The binder covered a surface of β-strands, an adjoining helix and nearby loops on a Roseburia protein containing an AsnC/Lrp transcription regulator ligand-binding domain. In the 87-residue starting minibinder, a single strand paired with target strands on both sides, flanked by loops and helices. All structures were computed, and each change's effect on binding was predicted rather than measured.

Target sequence: MRLDRTAIIRYIKKCKNVIECNCVTGDYSMLLEVLFENTMELDRFIGELQYFGRTKTLIVLSTSVEHRGVEL

Starting binder: GSEREELVALLREHMPPGSLSADEIRAFLDAVARDPDFPGSISLLIGISDDPDLPSDRDNPAWQRLLRLMREIALEAVMAAAARARQ

Predicted starting complex, target first:
């Protein structure tokens, strides 16, 4: 069974809480970075994502290096 | 309260050894609770898969307990903020 990538991307583009969505290697082939203002909406959002597939959620407790540009 | 300390313990159990101390986790939870409208909201990484054999958040009791506790702490912060605004 394959992830309906077109449908999930269409849904995610409407979600203002999604900062980034990448296709990645590994068991979980799409990886989202998401920001919530509070936890009350988090469970509902994950439940909606689970319509598209199985989810594994990791909470970011700290960021040692902030997002930044890299000069090559 | 005791729910907050349960959440601290739960987060520590699911972290690599030597990552964050209990006090650092409390500081994170305080930041989450201080102002729900603040940009210091919860940041998450969410993996999605169509493999039906992989574990899912829905079927993970530890994740469900973590969510419940975080929701209760966030609600307490909203109620406290509302009370301060009435003064």
């Amino acid at each position: 069974m394959r992830l309906d990538r077109t449908a999930i991307i269409r849904y995610i583009k409407k979600c203002k809480n999604v900062i980034e969505c990448n296709c990645v290697t590994g068991d979980y082939s799409m990886l989202l970075e998401v920001l919530f203002e509070n936890t009350m909406e988090l469970d509902r959002f994950i439940g909606e994502l689970q319509y598209f597939g199985r989810t594994k959620t990791l909470i970011v407790l700290s960021t040692s290096v902030e997002h930044r540009g890299v000069e090559l | 309260g005791s729910e907050r300390e349960e959440l601290v313990a739960l987060l520590r159990e699911h972290m690599p050894p030597g990552s964050l101390s209990a006090d650092e986790i409390r500081a994170f939870l305080d930041a989450v609770a201080r102002d729900p409208d603040f940009p210091g909201s919860i940041s998450l990484l969410i993996g999605i898969s169509d493999d039906p054999d992989l574990p899912s958040d829905r079927d993970n009791p530890a994740w469900q307990r973590l969510l419940r506790l975080m929701r209760e702490i966030a609600l307490e912060a909203v109620m406290a903020a509302a009370a301060r605004a009435r003064q």

## Candidate 1

In L44F+G47Q+S56D+A83F, the original Leu44 had touched target Phe36, Leu42, Thr57 and Ile59. Binder Gly47 had paired with target Lys56, Ser56 had hydrogen-bonded to target Gln50, and Ala83 had lacked a steady partner. The candidate came out ahead in the prediction and became the running best. Phe44 kept these contacts except Phe36, Asp56 preserved the serine's bonds, Gln47 reached target Tyr28, and Phe83 covered target Leu35, Phe36 and Glu37. The added packing may have helped, although no replacement was isolated.

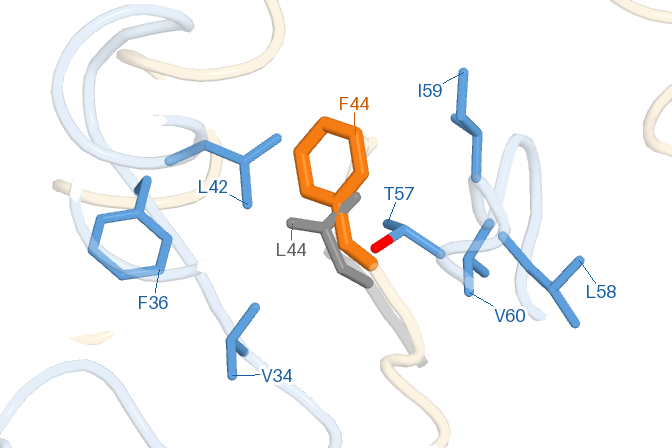
L44F, with the old side chain gray, the new one orange, and target residues including Leu42, Thr57 and Ile59 blue. Each close-up shows one of several predicted models, with close polar atoms joined by dashes; the text goes by what most predictions agree on, which may be fewer bonds.

## Candidate 2

F28D+D50I+R58Q+A80R altered helix and loop residues that had met, respectively, target Leu61, the target's N-terminus, Gln50 and, marginally, Glu37. A large loss was predicted. Ile50 and Arg80 touched target Arg5 and Glu37, but the Leu61 packing and the hydrogen bonds to target Leu3 and Gln50 disappeared from the replaced positions, probably outweighing those additions.

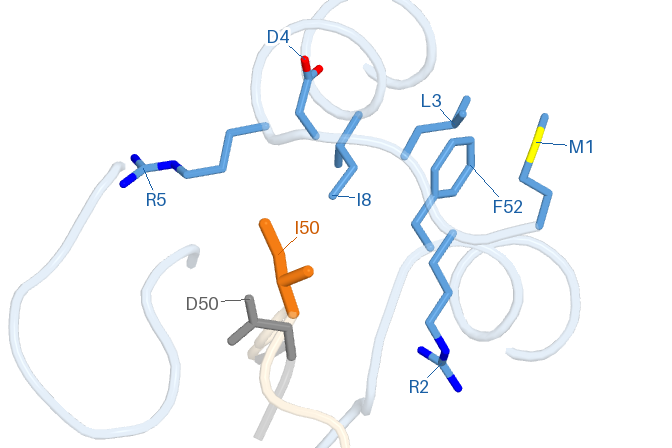
D50I beside target Met1, Arg2, Leu3 and Arg5.

## Candidate 3

S43P replaced a strand serine that had hydrogen-bonded to target Glu33 and paired with target Val60. Predicted affinity was essentially unchanged, and the replacement was not kept. Proline retained the pairing and lay against target Glu33, Leu35 and Val60, perhaps compensating for the missing hydroxyl.

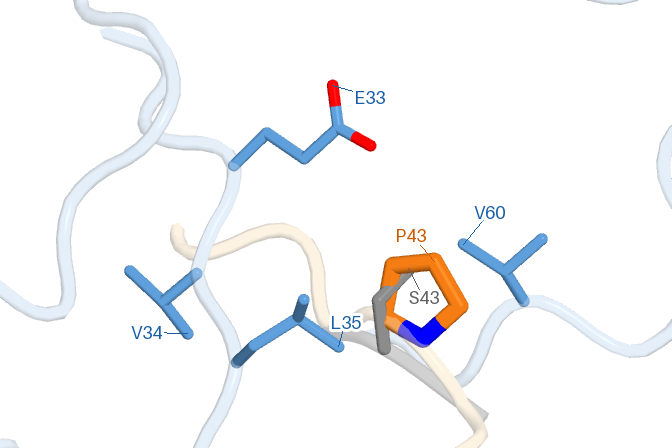
S43P with target Glu33, Leu35 and Val60.

## Candidate 4

W63S changed a tryptophan in the third helix that had rested on target Leu42, Ile46, Thr57 and Ile59. It was expected to reduce affinity. Serine held no steady contact, and binder Leu67 lost target Thr39 and Asp43, suggesting that this largely nonpolar patch needed a bulky cover.

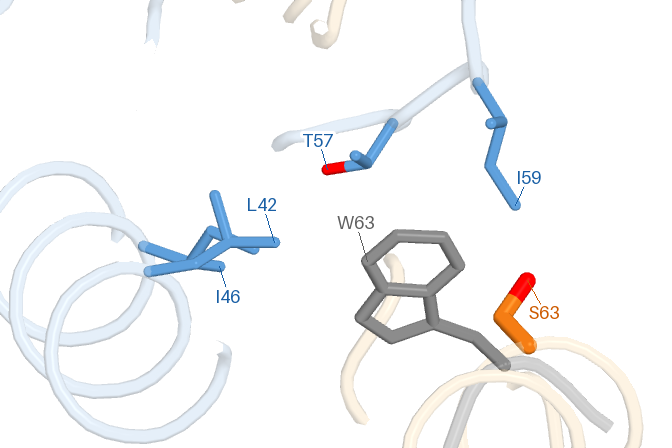
W63S with target Leu42, Ile46, Thr57 and Ile59.

## Candidate 5

I46D+I48K+E76Q+A80P replaced two strand isoleucines nestled among target residues including Val34, Phe45 and Leu49, and two fourth-helix residues near target Glu37 to Thr39. The candidate fell far behind in the prediction, with no reliable binding mode. Charges in a hydrophobic site and a proline within a helix were both plausible causes.

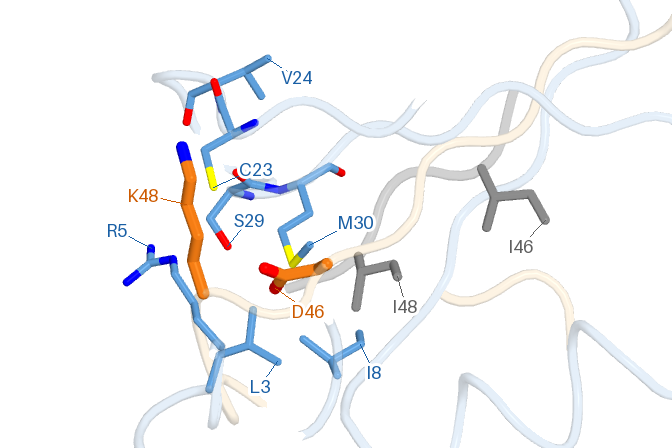
I46D+I48K laid onto the earlier design's pose, near target Leu3, Ile8, Ser29 and Met30.

## Candidate 6

F44H exchanged the strand phenylalanine lying against target Leu42, Thr57 and Ile59. It was predicted to diminish binding. Histidine kept the same partners, so contacts did not explain the result; its more polar ring may have been costlier to bury.

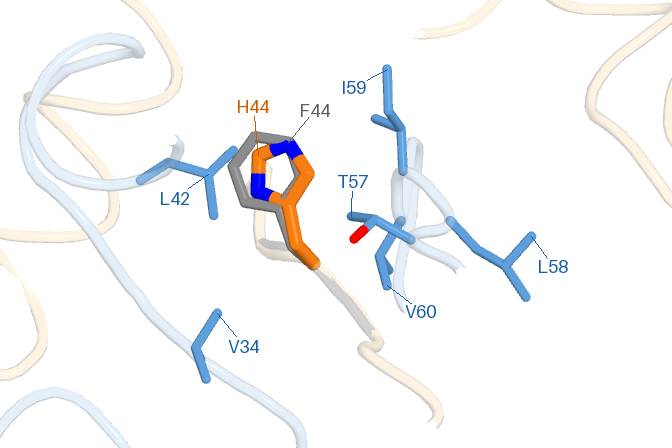
F44H facing target Leu42, Thr57 and Ile59.

## Candidate 7

M15Q altered a loop methionine that had touched target Leu61. The prediction was about level, and the running best stood. Glutamine gave up that contact, which apparently contributed little.

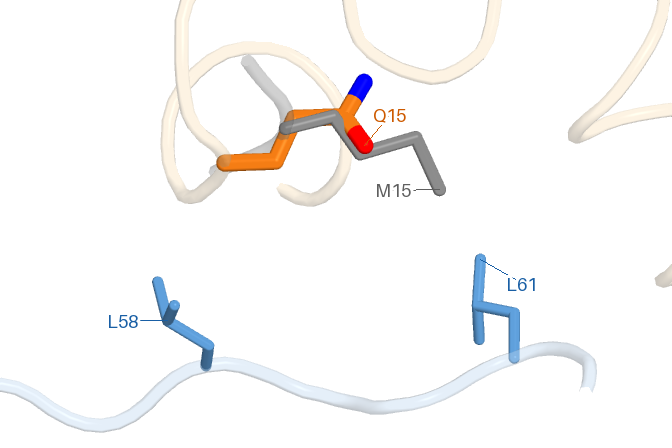
M15Q near target Leu58 and Leu61.

## Candidate 8

Before F28M+I42Y+L45I+L67N, binder Phe28 had touched target Leu61, while Ile42 had only grazed the surface. Leu45 had met target Glu33 and Val60, and Leu67 target Thr39 and Asp43. The result was a predicted loss. Met28 and Ile45 kept their partners, Tyr42 paired with target Val60, and Asn67 traded packing for a hydrogen bond to target Asp43. That trade may have been unfavorable, but the contacts identified no single cause.

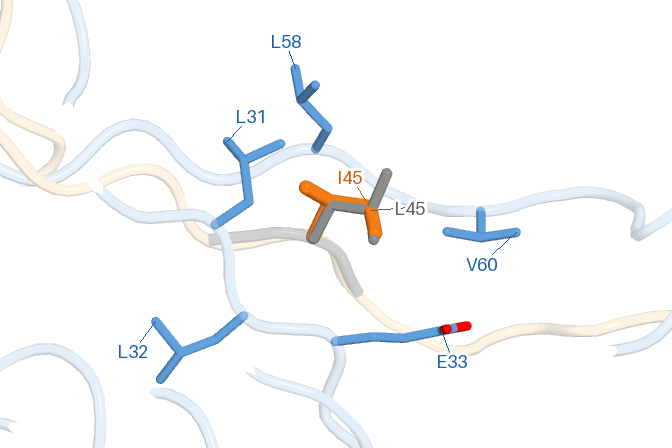
L45I beside target Glu33, Leu58 and Val60.

## Candidate 9

F44L+L54V+E76R+F83Y restored the original leucine facing target Leu42 and changed a loop residue on target Asp27 and Tyr28. It also replaced Glu76, hydrogen-bonded to target Thr39, and Phe83, which had covered target Leu35 to Glu37. The candidate came out behind in the prediction. Leu44 and Val54 remained engaged, whereas Arg76 and Tyr83 had no lasting partners, suggesting that the fourth helix had loosened.

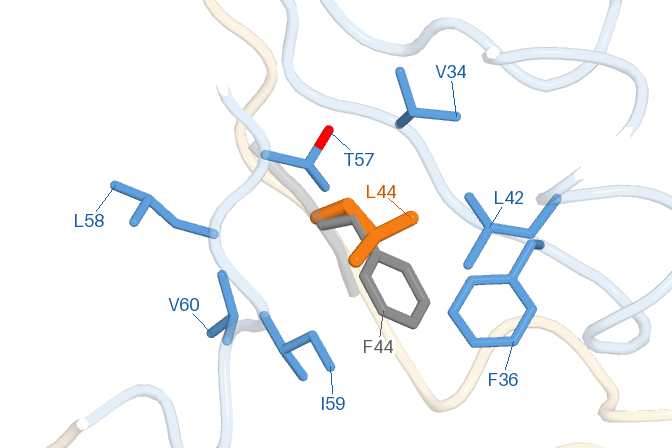
F44L with target Phe36, Leu42, Thr57 and Ile59.

## Candidate 10

S43M+F44N+R58Y+L67N changed residues whose target partners had included Glu33, Leu42, Gln50 and Asp43, respectively. Predicted binding dropped sharply, and the complex could not be modelled with confidence. Making two hydrophobic positions polar while removing hydrogen-bonding side chains elsewhere may have undermined the interface.

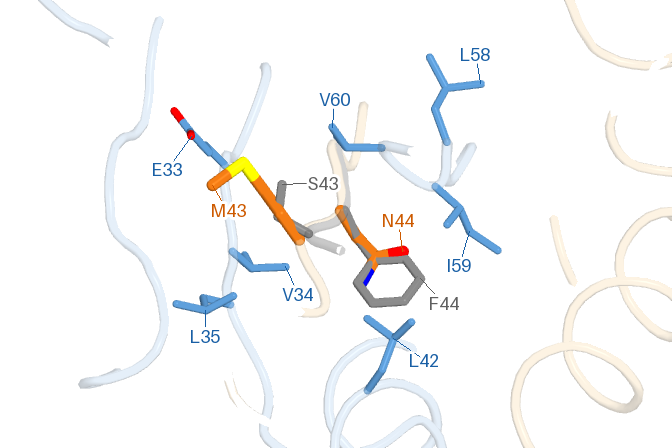
F44N+S43M near target Glu33, Leu35, Leu42 and Ile59.

## Candidate 11

F28Y added a hydroxyl to the second-helix phenylalanine resting on target Leu61. It was predicted to boost binding greatly and became the running best. The tyrosine kept Leu61 and reached target Thr63. Binder His14 and Ser41 gained backbone hydrogen bonds to target Ile59 and Ser62, and binder Leu11 also met Ile59, although the salt bridge from binder Asp59 to target Arg54 was lost. The tyrosine probably helped seat the binder along this target strand.

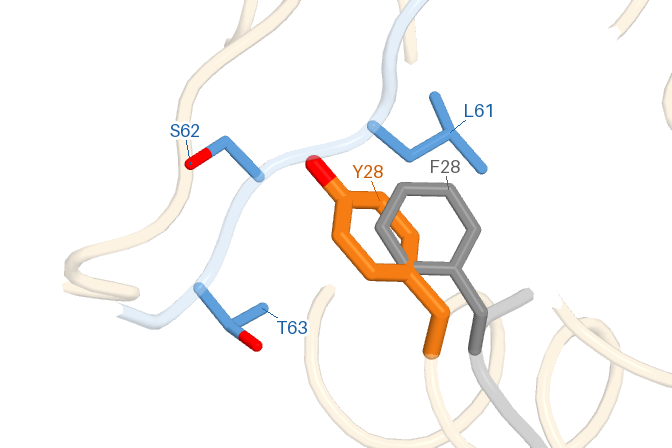
F28Y beside target Leu61, Ser62 and Thr63.

## Candidate 12

S43R replaced the strand serine hydrogen-bonded to target Glu33. It was expected to reduce affinity substantially. Arginine formed a salt bridge with Glu33 and a hydrogen bond to target Thr63, but binder Leu11, His14 and Pro16 lost their hold on target Leu58 and Ile59. The long side chain may have displaced that neighboring segment.

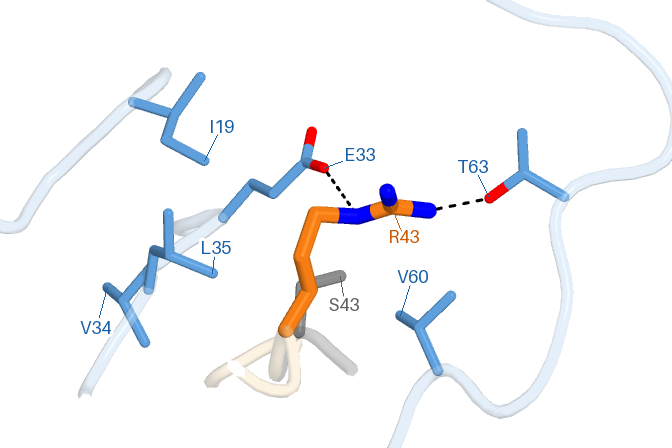
S43R with target Glu33, Val60 and Thr63.

## Candidate 13

In S43N+R58N+Q64K+M79Q, the former Ser43 and Arg58 had hydrogen-bonded to target Glu33 and Gln50. Gln64 had brushed target Asp43, and Met79 had covered target Phe36 to Thr39. A large predicted loss followed. Asn43 kept its bond and Lys64 formed a salt bridge with target Asp43, but Asn58 lost its bond and Gln79 disengaged. These losses, with the release of binder Leu11, His14 and Pro16, probably dominated.

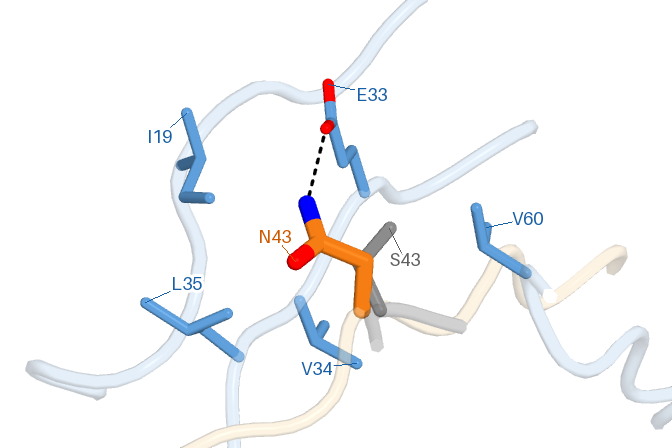
S43N near target Glu33, Leu35 and Val60.

## Candidate 14

I48Y+D59N+F83W+R86N replaced Ile48, which had sat among target Leu3, Leu32 and Leu49, the now unengaged Asp59, and two helix residues touching target Leu35. The prediction placed it far behind. Tyr48 kept its backbone pairing but shifted its packing toward target Ile8, Met30 and Phe52, while Trp83 and Asn86 made no steady contact. Poorer fit at either site could have been responsible.

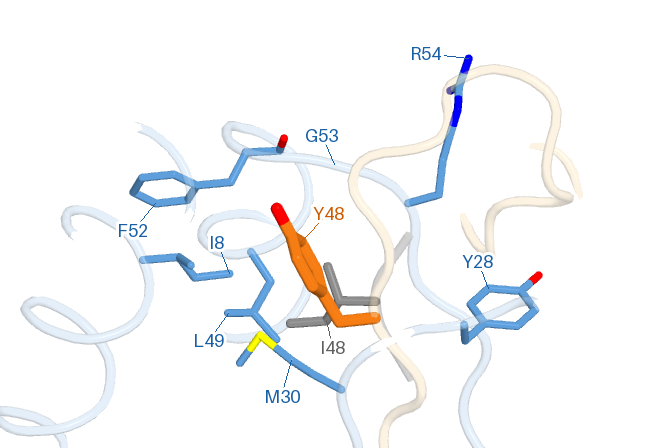
I48Y among target Ile8, Met30, Leu49 and Phe52.

## Candidate 15

F44Y+L67F+M79K+A82I altered residues that had contacted, among others, target Leu42, Asp43, Phe36 and, faintly, Leu35, respectively. It was predicted to diminish binding markedly. Tyr44 and Phe67 broadened their packing, but Lys79 and Ile82 found no stable partners, and binder Leu11, His14 and Pro16 detached. Extra aromatic contact apparently could not compensate.

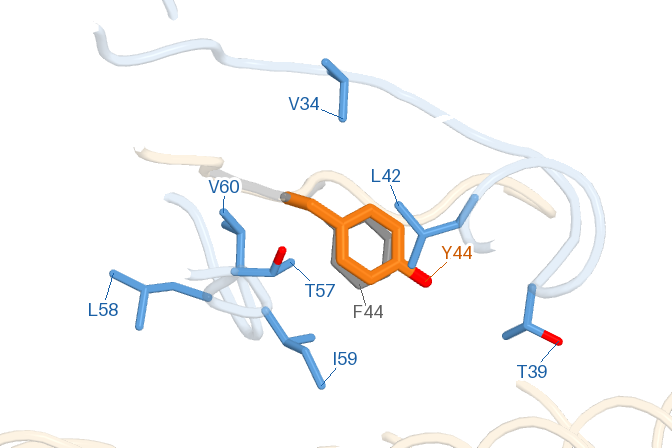
F44Y with target Val34, Leu42, Thr57 and Ile59.

## Candidate 16

M79T shortened the fourth-helix side chain spanning target Phe36 to Thr39. This alone produced a large predicted loss. Threonine no longer held the target, and the contacts of binder Leu11, His14 and Pro16 again vanished. Because glutamine and lysine had also disengaged here, both reach and nonpolar character seemed to matter.

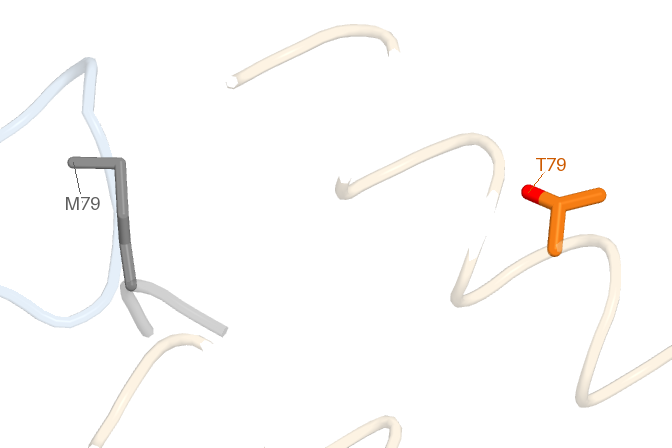
M79T, with the old binder laid onto the new pose and no target residue close enough to draw.

## Candidate 17

P55F replaced a loop proline that had only skimmed target Tyr28, Arg54 and Thr55. The candidate came out far behind in the prediction, and its placement was uncertain. The sparse contacts offered no explanation, though proline may have shaped the loop for its hydrogen-bonding neighbors.

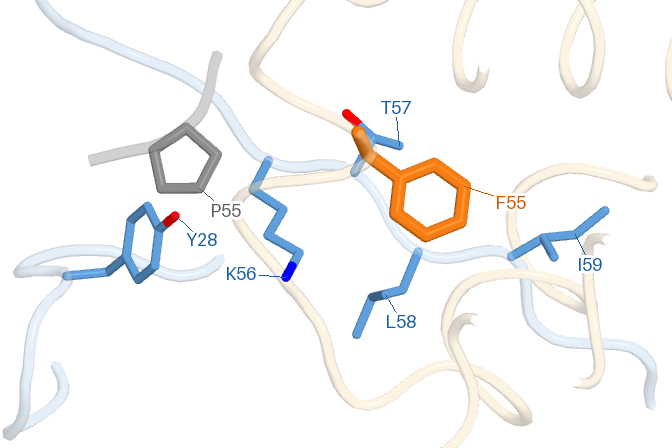
P55F laid onto the earlier design's pose, near target Tyr28, Lys56 and Thr57.

## Candidate 18

F44R put arginine where phenylalanine had met target Leu42, Thr57 and Ile59. Affinity was expected to fall steeply, and no dependable pose emerged. Burying a charge was the likely obstacle, consistent with the milder predicted loss for histidine.

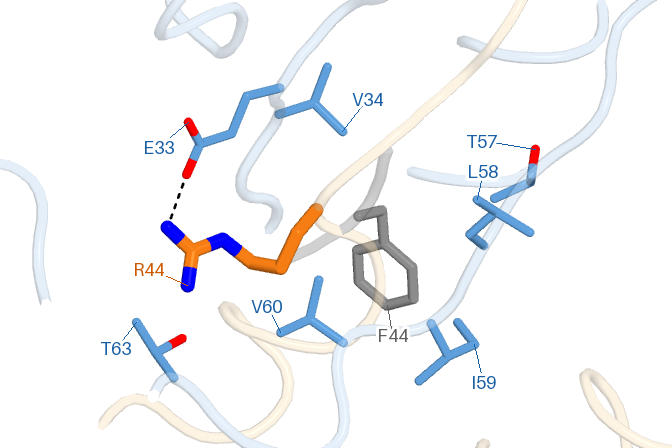
F44R near target Val34, Thr57 and Ile59.

## The resulting design

Candidate 11 was the overall best, carrying F28Y+L44F+G47Q+S56D+A83F. It showed a large predicted gain over the start, with a confidently modelled interface.

Final binder: GSEREELVALLREHMPPGSLSADEIRAYLDAVARDPDFPGSISFLIQISDDPDLPDDRDNPAWQRLLRLMREIALEAVMAAAFRARQ

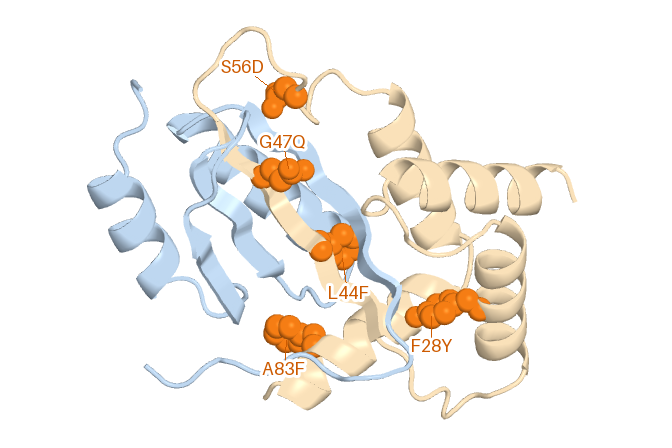
The final complex, with the target pale blue, the binder pale orange and side chains differing from the start as orange spheres.

The predictions favored a binder strand paired with the target on both edges, with phenylalanine at 44, isoleucines at 46 and 48, and a compact serine or proline at 43. Around it, they favored binder Tyr28 against target Leu61 and Thr63, bulky Trp63 over target Leu42 and Ile46, long nonpolar Met79 across target Phe36 to Thr39, and Pro55 in the binder loop. Support for binder Phe83, the two isoleucines and the hydrogen-bonding Asp50, Arg58 and Glu76 was less direct, resting on combined replacements. The predictions disfavored polar or charged residues at the strand's hydrophobic positions, small side chains at 63 and 79, and new salt bridges gained at the expense of existing packing and backbone hydrogen bonds.